The target was a putative phage repressor from Actinomycetes.

Target sequence: MVAFVRLVPRAAKGWSVHRVTGASMVPALRDGDFVLVRRARPGRIRPGDVVVARHPARAGELLIIKRAARREGAGWWLLSDNEFVTSDSREFGAVPEDSVLARAVLRLRDPARIARIPKKR

Starting minibinder sequence: MEKKFRKRAREIARKISDSTGDEVELKIRIKETPEGKRMSAFYYADGFVALGYSLLVSKNGKVLEEKFI

In silico complex, binder last:
Amino acid sequence: MVAFVRLVPRAAKGWSVHRVTGASMVPALRDGDFVLVRRARPGRIRPGDVVVARHPARAGELLIIKRAARREGAGWWLLSDNEFVTSDSREFGAVPEDSVLARAVLRLRDPARIARIPKKR
Amino acid sequence: MEKKFRKRAREIARKISDSTGDEVELKIRIKETPEGKRMSAFYYADGFVALGYSLLVSKNGKVLEEKFI
């Protein structure tokens, strides 16, 4: 668990670059992709956005990256894009809105190949 | 090449702006070095650097160093 891309120090308040680990967001994001994320603003997350959130069952330790499929109550139903990875809201339910920390803005699939994150249909 | 770098940097700034609704100011710095040409782009949103990117390319066009700042 561990290797993170170093953030732009001190000048990047509310912005960060994260390295994706695992296959849960294939094909939109692959292991080793980098994503530029923006701190989540209240009411600004929309269905289809890719988000970074706190894992509800592993309080305080694990950050997950999932697609916000729909609002559910005061939170979000988060899904893996990879159909074979079910460690998402199907297992842990809706994630409270205040646990949705950031929205993914761009996929930086090696530094030279920057692309917009595809929307899932 | 310097022209391609600038064009791509402008595309990235537009994508950040489109995705966030923020105005994005792009600052590009290009320096010649003994090893080659260093091209850097800094993307400012909300008065903060949202993304920094640097590419060092040799005289033969080979990427020698590539990093987020």

All structures and changes in binding described here were computed predictions, and none was measured in the laboratory.

The first round made the replacement p.Ser19Thr in the binder's first helix, and it was predicted to be tolerated. Ser19 had hydrogen-bonded to target Arg103 through both its backbone and its side chain. Threonine kept the backbone bond, lost the side-chain bond and, being larger by a methyl group, rested against target Val105. The exchange brought no net benefit, so the starting design remained the parent sequence, the best so far and the basis for the next round.

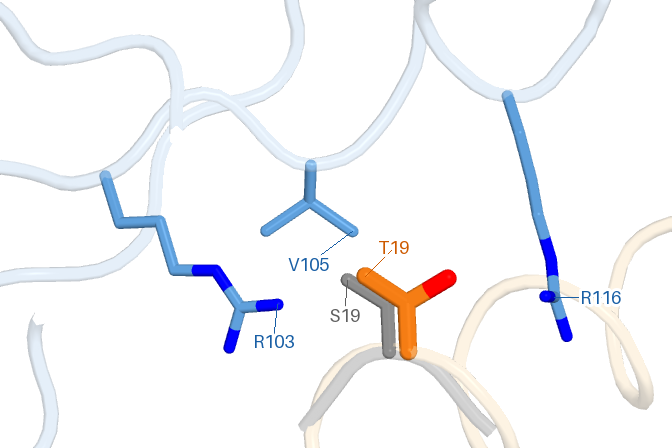
The replacement p.Ser19Thr, with the old side chain in gray, the new one in orange and target Arg103, Val105 and Arg116 in blue. Here and below, any dashes link polar atoms that lie close in one sampled model; the text goes by what most predictions agree on, which may be fewer bonds.

At the same position, p.Ser19Asn was also predicted to be tolerated. An amide can both donate and accept hydrogen bonds, and Asn19 bonded to target Arg103 and to the backbone of target Val105, against which it also lay. However, its backbone bond to Arg103 disappeared, and binder Thr20 lost contact with target Trp15. Gains and losses may have cancelled, and serine stayed.

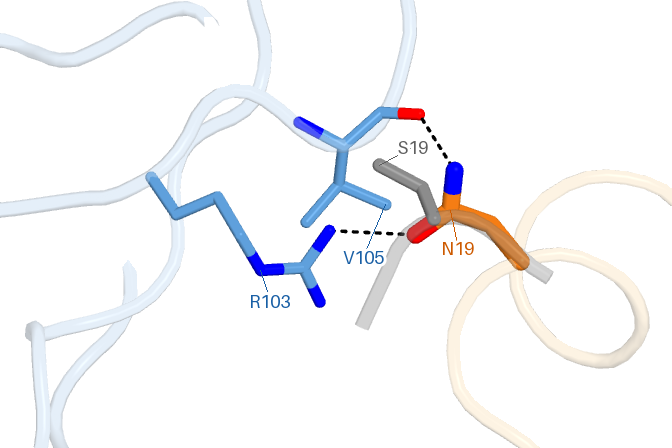
The replacement p.Ser19Asn beside target Arg103 and Val105.

Removing the hydroxyl with p.Ser19Ala left predicted binding about the same. Alanine retained only the backbone hydrogen bond to target Arg103, and binder Ile16 came away from target Trp15. Taken together, the variants at position 19 suggested that the serine side-chain bond contributed little. The parent sequence was unchanged.

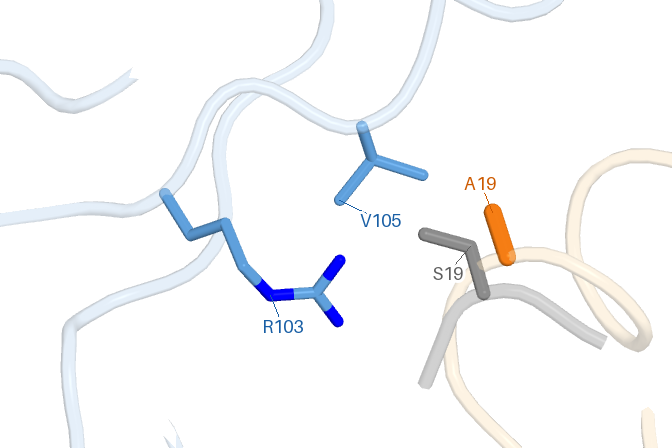
Target Arg103 and Val105 near p.Ser19Ala.

In the binder's third strand, p.Val49Ile was predicted to be neutral and was not kept. Valine had only grazed target Val8, Ala11, Ala12 and Trp15, and isoleucine merely brushed Ala12 and Trp15. Neither side chain engaged the surface firmly, which probably explained why an extra carbon made so little difference.

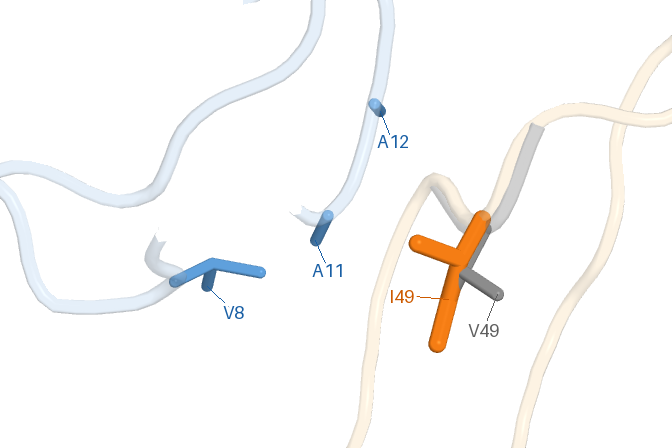
The replacement p.Val49Ile with target Val8, Ala11 and Ala12.

The next round, p.Arg8Leu in the first helix, was predicted to be tolerated. In this parent sequence the arginine made only glancing contact with target Ala112, Arg113 and Ile114. Leucine removed the positive charge and settled against the ring of target Pro111, but that nonpolar contact gave no clear advantage, and Arg8 was retained.

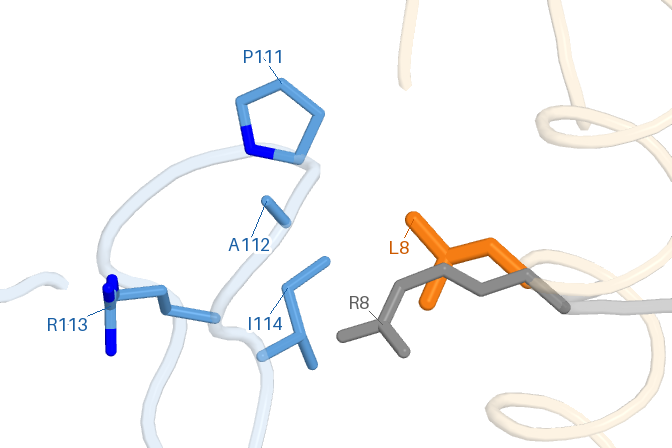
The replacement p.Arg8Leu alongside target Pro111, Ala112, Arg113 and Ile114.

Little change was predicted for p.Tyr53His in the third strand. The smaller, more polar histidine ring lay against target Pro111 as the tyrosine ring had, while binder Lys15 gained a contact with target Arg116. Either flat ring appeared able to cover the proline, and tyrosine stayed in the parent sequence.

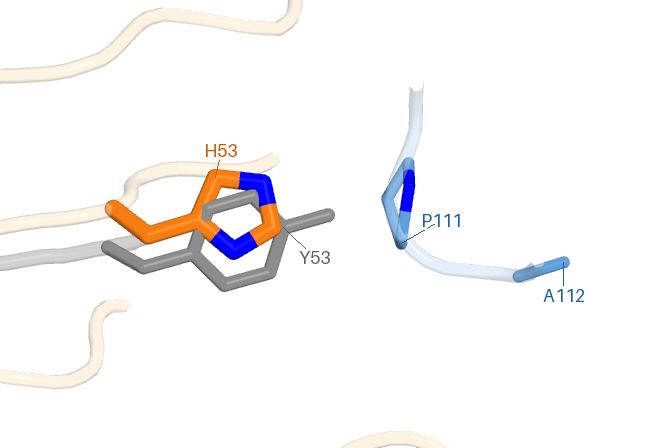
Target Pro111 and Ala112 next to p.Tyr53His.

The replacement p.Lys15Met, in the first helix, was predicted to be advantageous. Lysine had leaned on target Leu106, and methionine preserved that contact while extending to target Ala115 and Arg116. Methionine is similarly long and flexible but uncharged, so it plausibly suited the nonpolar leucine and alanine while removing a positive charge from the neighborhood of an arginine. Met15 was carried forward in the new parent sequence.

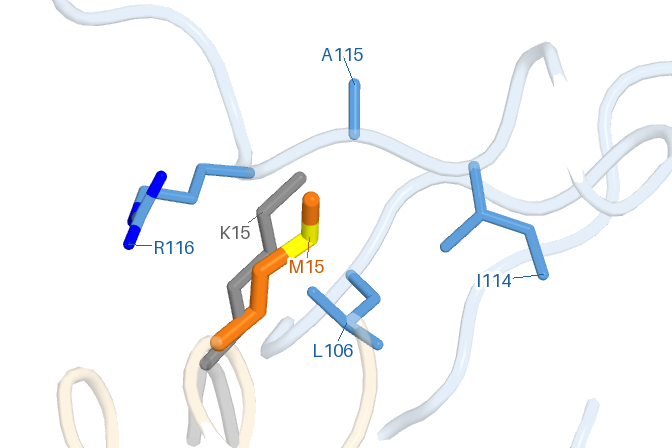
The replacement p.Lys15Met among target Leu106, Ile114, Ala115 and Arg116.

One helical turn further along, p.Asp18Tyr was predicted to be damaging. Asp18 had formed a salt bridge with target Arg116, whereas the neutral tyrosine could only lie against that residue. Binder Met15 gained a contact with target Ile114, and binder Ser19 lost its side-chain hydrogen bond to target Arg103. Since that bond had seemed dispensable earlier, exchanging a charge pair for a bulky ring was the likelier cause. The replacement was dropped.

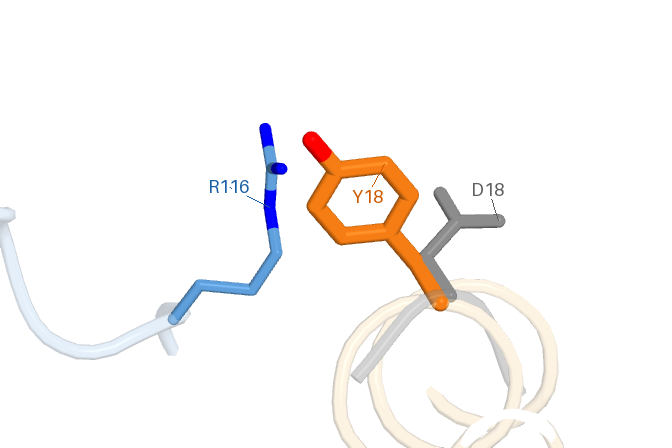
The replacement p.Asp18Tyr with target Arg116.

At the same site, p.Asp18Glu was predicted to be tolerated. Glutamate carries the same negative charge on a longer side chain, and it maintained the salt bridge with target Arg116. This fitted the idea that the charge pair was useful in this parent sequence, although the added reach offered nothing further and Asp18 remained.

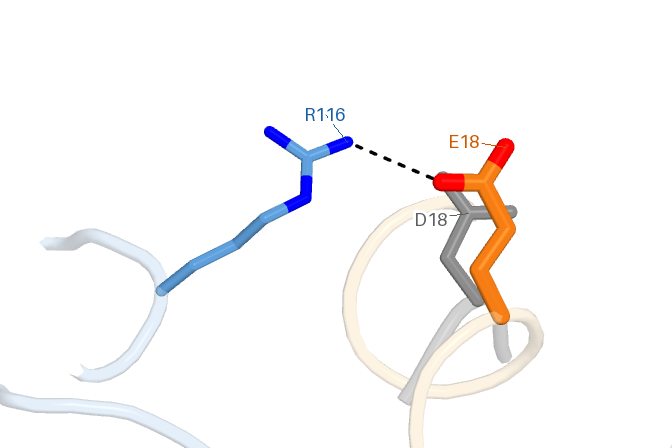
Target Arg116 beside p.Asp18Glu.

The prediction for p.Ile12Trp, also in the first helix, was severely damaging. Ile12 had sat against target Ile114, but with tryptophan the binder could no longer be placed reliably on the target, so no new contacts could be interpreted. A reasonable inference was that the large, rigid indole did not fit the space that isoleucine occupied. The parent sequence kept Ile12.

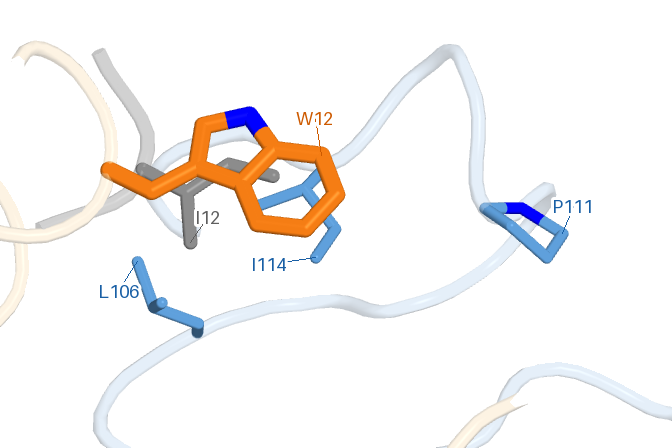
The replacement p.Ile12Trp with target Leu106, Pro111 and Ile114.

Back at binder position 15, p.Met15Glu was predicted to be damaging. Methionine had touched target Leu106, Ala115 and Arg116. Glutamate still reached Leu106 and formed a salt bridge with Arg116, but it lost Ala115, and the binder shifted, bringing its Phe68 against target Val17 and Phe34. The new contacts evidently did not compensate. Because methionine had outperformed both lysine and glutamate, the site seemed to prefer a nonpolar side chain to a charge of either sign, and Met15 was kept.

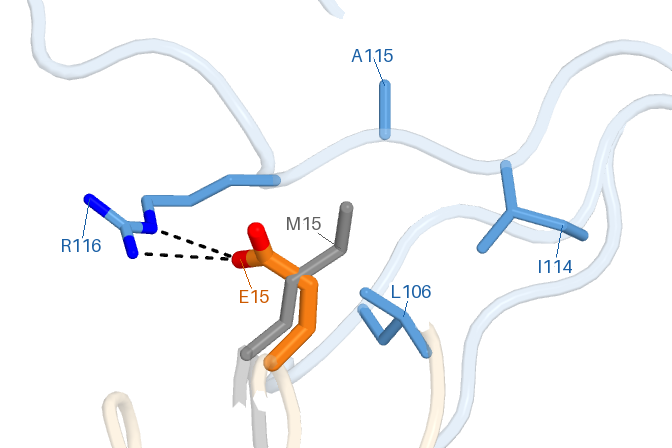
Target Leu106, Ile114, Ala115 and Arg116 around p.Met15Glu.

The round with p.Arg8Ile was likewise predicted to be damaging. In the current parent sequence, Arg8 hydrogen-bonded to the backbone of target Pro111 and Ile114. Isoleucine's side chain could make no such bonds and only skimmed target Ala112, while binder Leu51 lost contact with target Leu108. Leucine had been tolerated here, but in an earlier parent sequence where arginine was not making those bonds. The difference could therefore have reflected the changed background, the beta-branched shape of isoleucine, or both. Arg8 stayed.

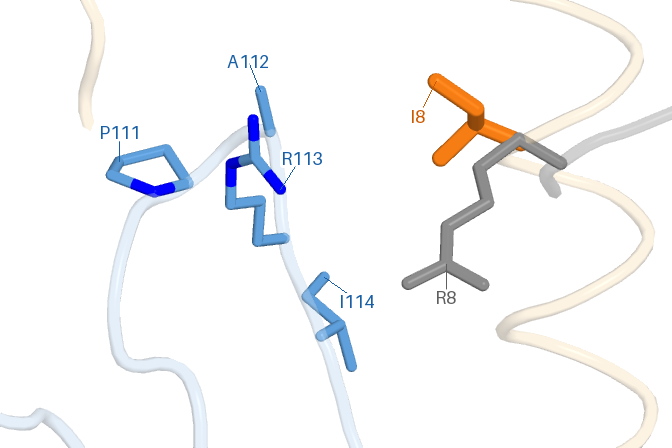
The replacement p.Arg8Ile near target Pro111, Ala112, Arg113 and Ile114.

In the third strand, p.Leu55Phe was predicted to be strongly advantageous. Leucine had made no consistent contact with the target, whereas phenylalanine reached Pro111 and Ala112 in a target loop. Aromatic faces often pair well with proline rings, and the larger side chain probably closed a gap that leucine had left open. Elsewhere, binder Tyr53 gained a contact with target Ile114 and binder Thr20 made a backbone hydrogen bond to target Arg41, although binder Met15 lost touch with target Ala115. Phe55 joined Met15 in the parent sequence.

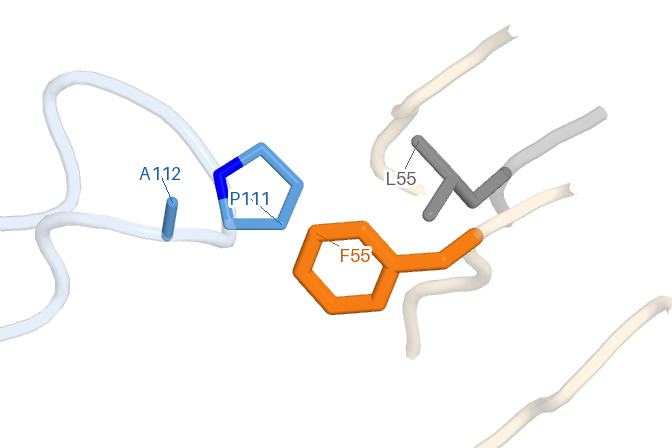
The replacement p.Leu55Phe with target Pro111 and Ala112.

On the same strand, p.Ala50Ile was predicted to be advantageous. Both alanine and isoleucine contacted target Trp15, but the larger hydrophobic side chain may have covered the indole more fully. The surroundings also adjusted: binder Ile16 exchanged target Val105 for target Leu36, and binder Asp22 came against Trp15. Meanwhile, binder Asp46 lost its salt bridge with target Arg38, and binder Phe48 left target Lys13. With so much rearrangement, the benefit could not be assigned to a particular contact. Ile50 was added to the parent sequence.

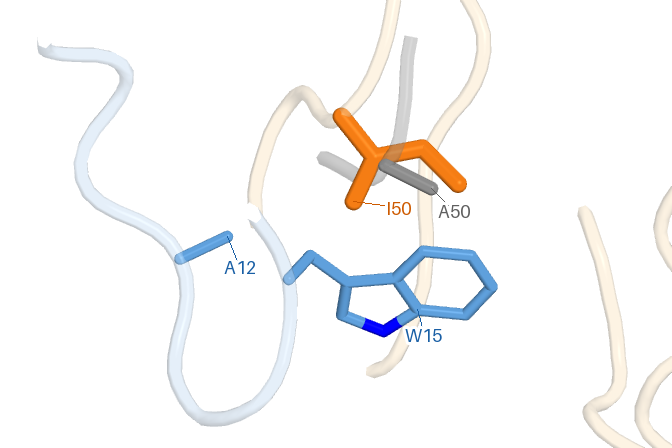
Target Ala12 and Trp15 next to p.Ala50Ile.

At the binder's C terminus, p.Ile69Pro was predicted to be damaging. The backbone of Ile69 had hydrogen-bonded to target Arg10, and proline gave up that bond for a contact with target Phe34. Binder Phe55 lost its contact with target Ala112, and binder Glu66 lost its hydrogen bond to the backbone of that alanine. Glu66 also moved away from the like-charged target Asp110, but any relief was apparently insufficient. Proline restricts the backbone and lacks an amide hydrogen, which may have unsettled this end of the interface. It was not retained.

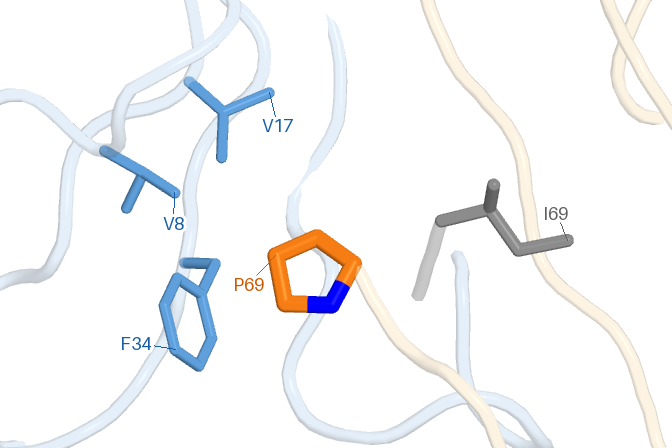
The replacement p.Ile69Pro, with the old binder laid onto the new pose, near target Val8, Val17 and Phe34.

The replacement p.Tyr53Phe was predicted to be tolerated. Phenylalanine lay against target Pro111 and Ile114 just as tyrosine had, implying that the hydroxyl added little. Together with the earlier histidine variant, this pointed to the ring as the useful feature at binder position 53. The parent sequence did not change.

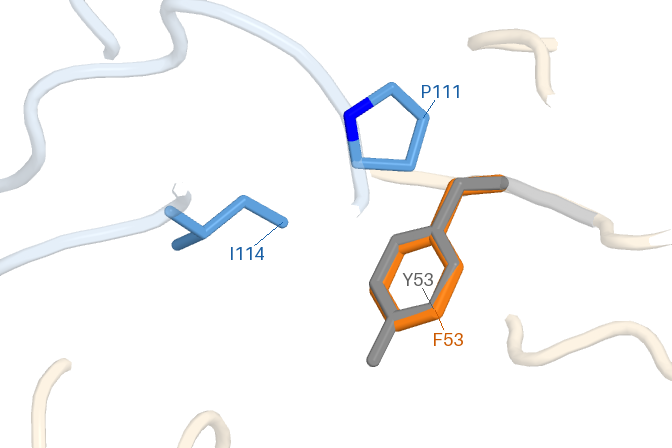
The replacement p.Tyr53Phe beside target Pro111 and Ile114.

For p.Asp18Thr, the prediction was neutral, and aspartate was kept. By this round Asp18 only brushed target Arg116, and threonine did the same. There was thus no salt bridge to lose, as there had been when tyrosine was tried. That difference, or the smaller size of threonine, could explain why removing the charge now carried no apparent cost.

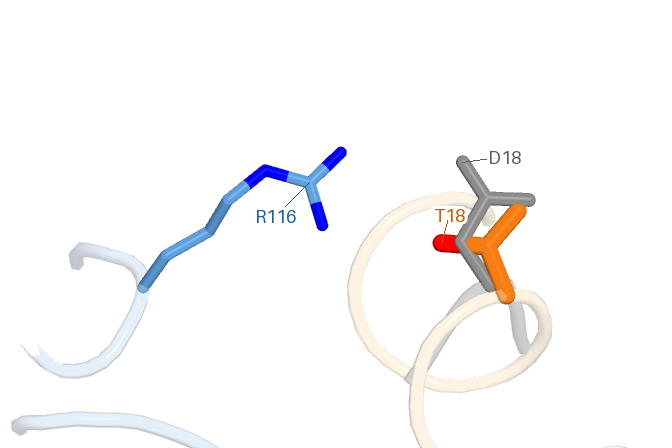
Target Arg116 near p.Asp18Thr.

In the third strand, p.Phe48Asp was predicted to be tolerated. Although a large aromatic group gave way to a small acid, both residues contacted target Ala12. The ring therefore seemed to contribute little in this parent sequence, but the acid offered no improvement and was not adopted.

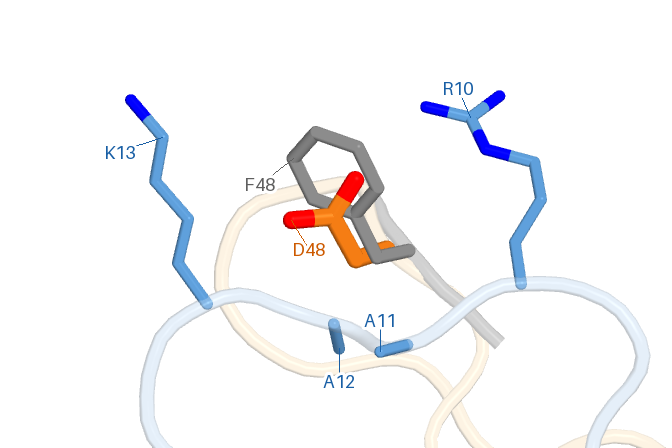
The replacement p.Phe48Asp alongside target Arg10, Ala11, Ala12 and Lys13.

With p.Ile16Met in the first helix, predicted binding was essentially unchanged. Isoleucine had contacted target Trp15, Leu36 and Leu106. Methionine held on to the leucines and exchanged Trp15 for target Val105, suggesting that this hydrophobic patch could accommodate either shape. Ile16 remained.

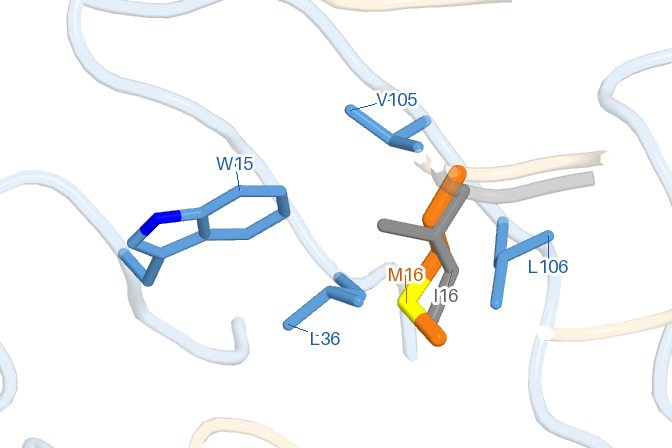
The replacement p.Ile16Met among target Trp15, Leu36, Val105 and Leu106.

The best design overall carried p.Lys15Met+p.Ala50Ile+p.Leu55Phe. This combination was predicted to be strongly advantageous relative to the starting design, and its interface was modelled with confidence.

Final sequence: MEKKFRKRAREIARMISDSTGDEVELKIRIKETPEGKRMSAFYYADGFVILGYSFLVSKNGKVLEEKFI

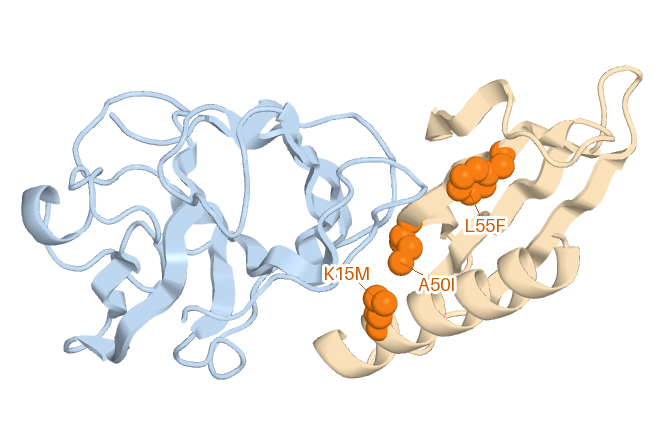
The whole final complex, with the target in pale blue, the binder in pale orange and the side chains of p.Lys15Met+p.Ala50Ile+p.Leu55Phe as orange spheres.

The predictions favored a binder that covered two largely nonpolar regions of this target. The first lay on the target's strands, around Trp15, Leu36, Val105 and Leu106. It was best served by a long, uncharged side chain at binder position 15, isoleucine or methionine at 16, and isoleucine in preference to alanine at 50. The second was the target loop containing Leu108, Pro111, Ala112 and Ile114. There the predictions favored phenylalanine at binder position 55, which gave the largest gain, together with isoleucine at 12 and a flat ring at 53. Binder Leu51 and Phe68 also met this loop, although neither was varied.

Polar contacts accompanied these regions in the final model: binder Arg8 bonded to the backbone of target Ile114, binder Ser19 to target Arg103, and the backbone of binder Ile69 to target Arg10, while the untested binder Asp22 paired with target Arg38. Binder positions 19, 48 and 49 accepted every replacement tried. The predictions argued most strongly against tryptophan at binder position 12, and also against a charge at 15, isoleucine at 8, tyrosine at 18 and proline at 69. At positions 8 and 18, they favored keeping the charged residue when it made a modelled hydrogen bond or salt bridge, a condition that varied with the parent sequence.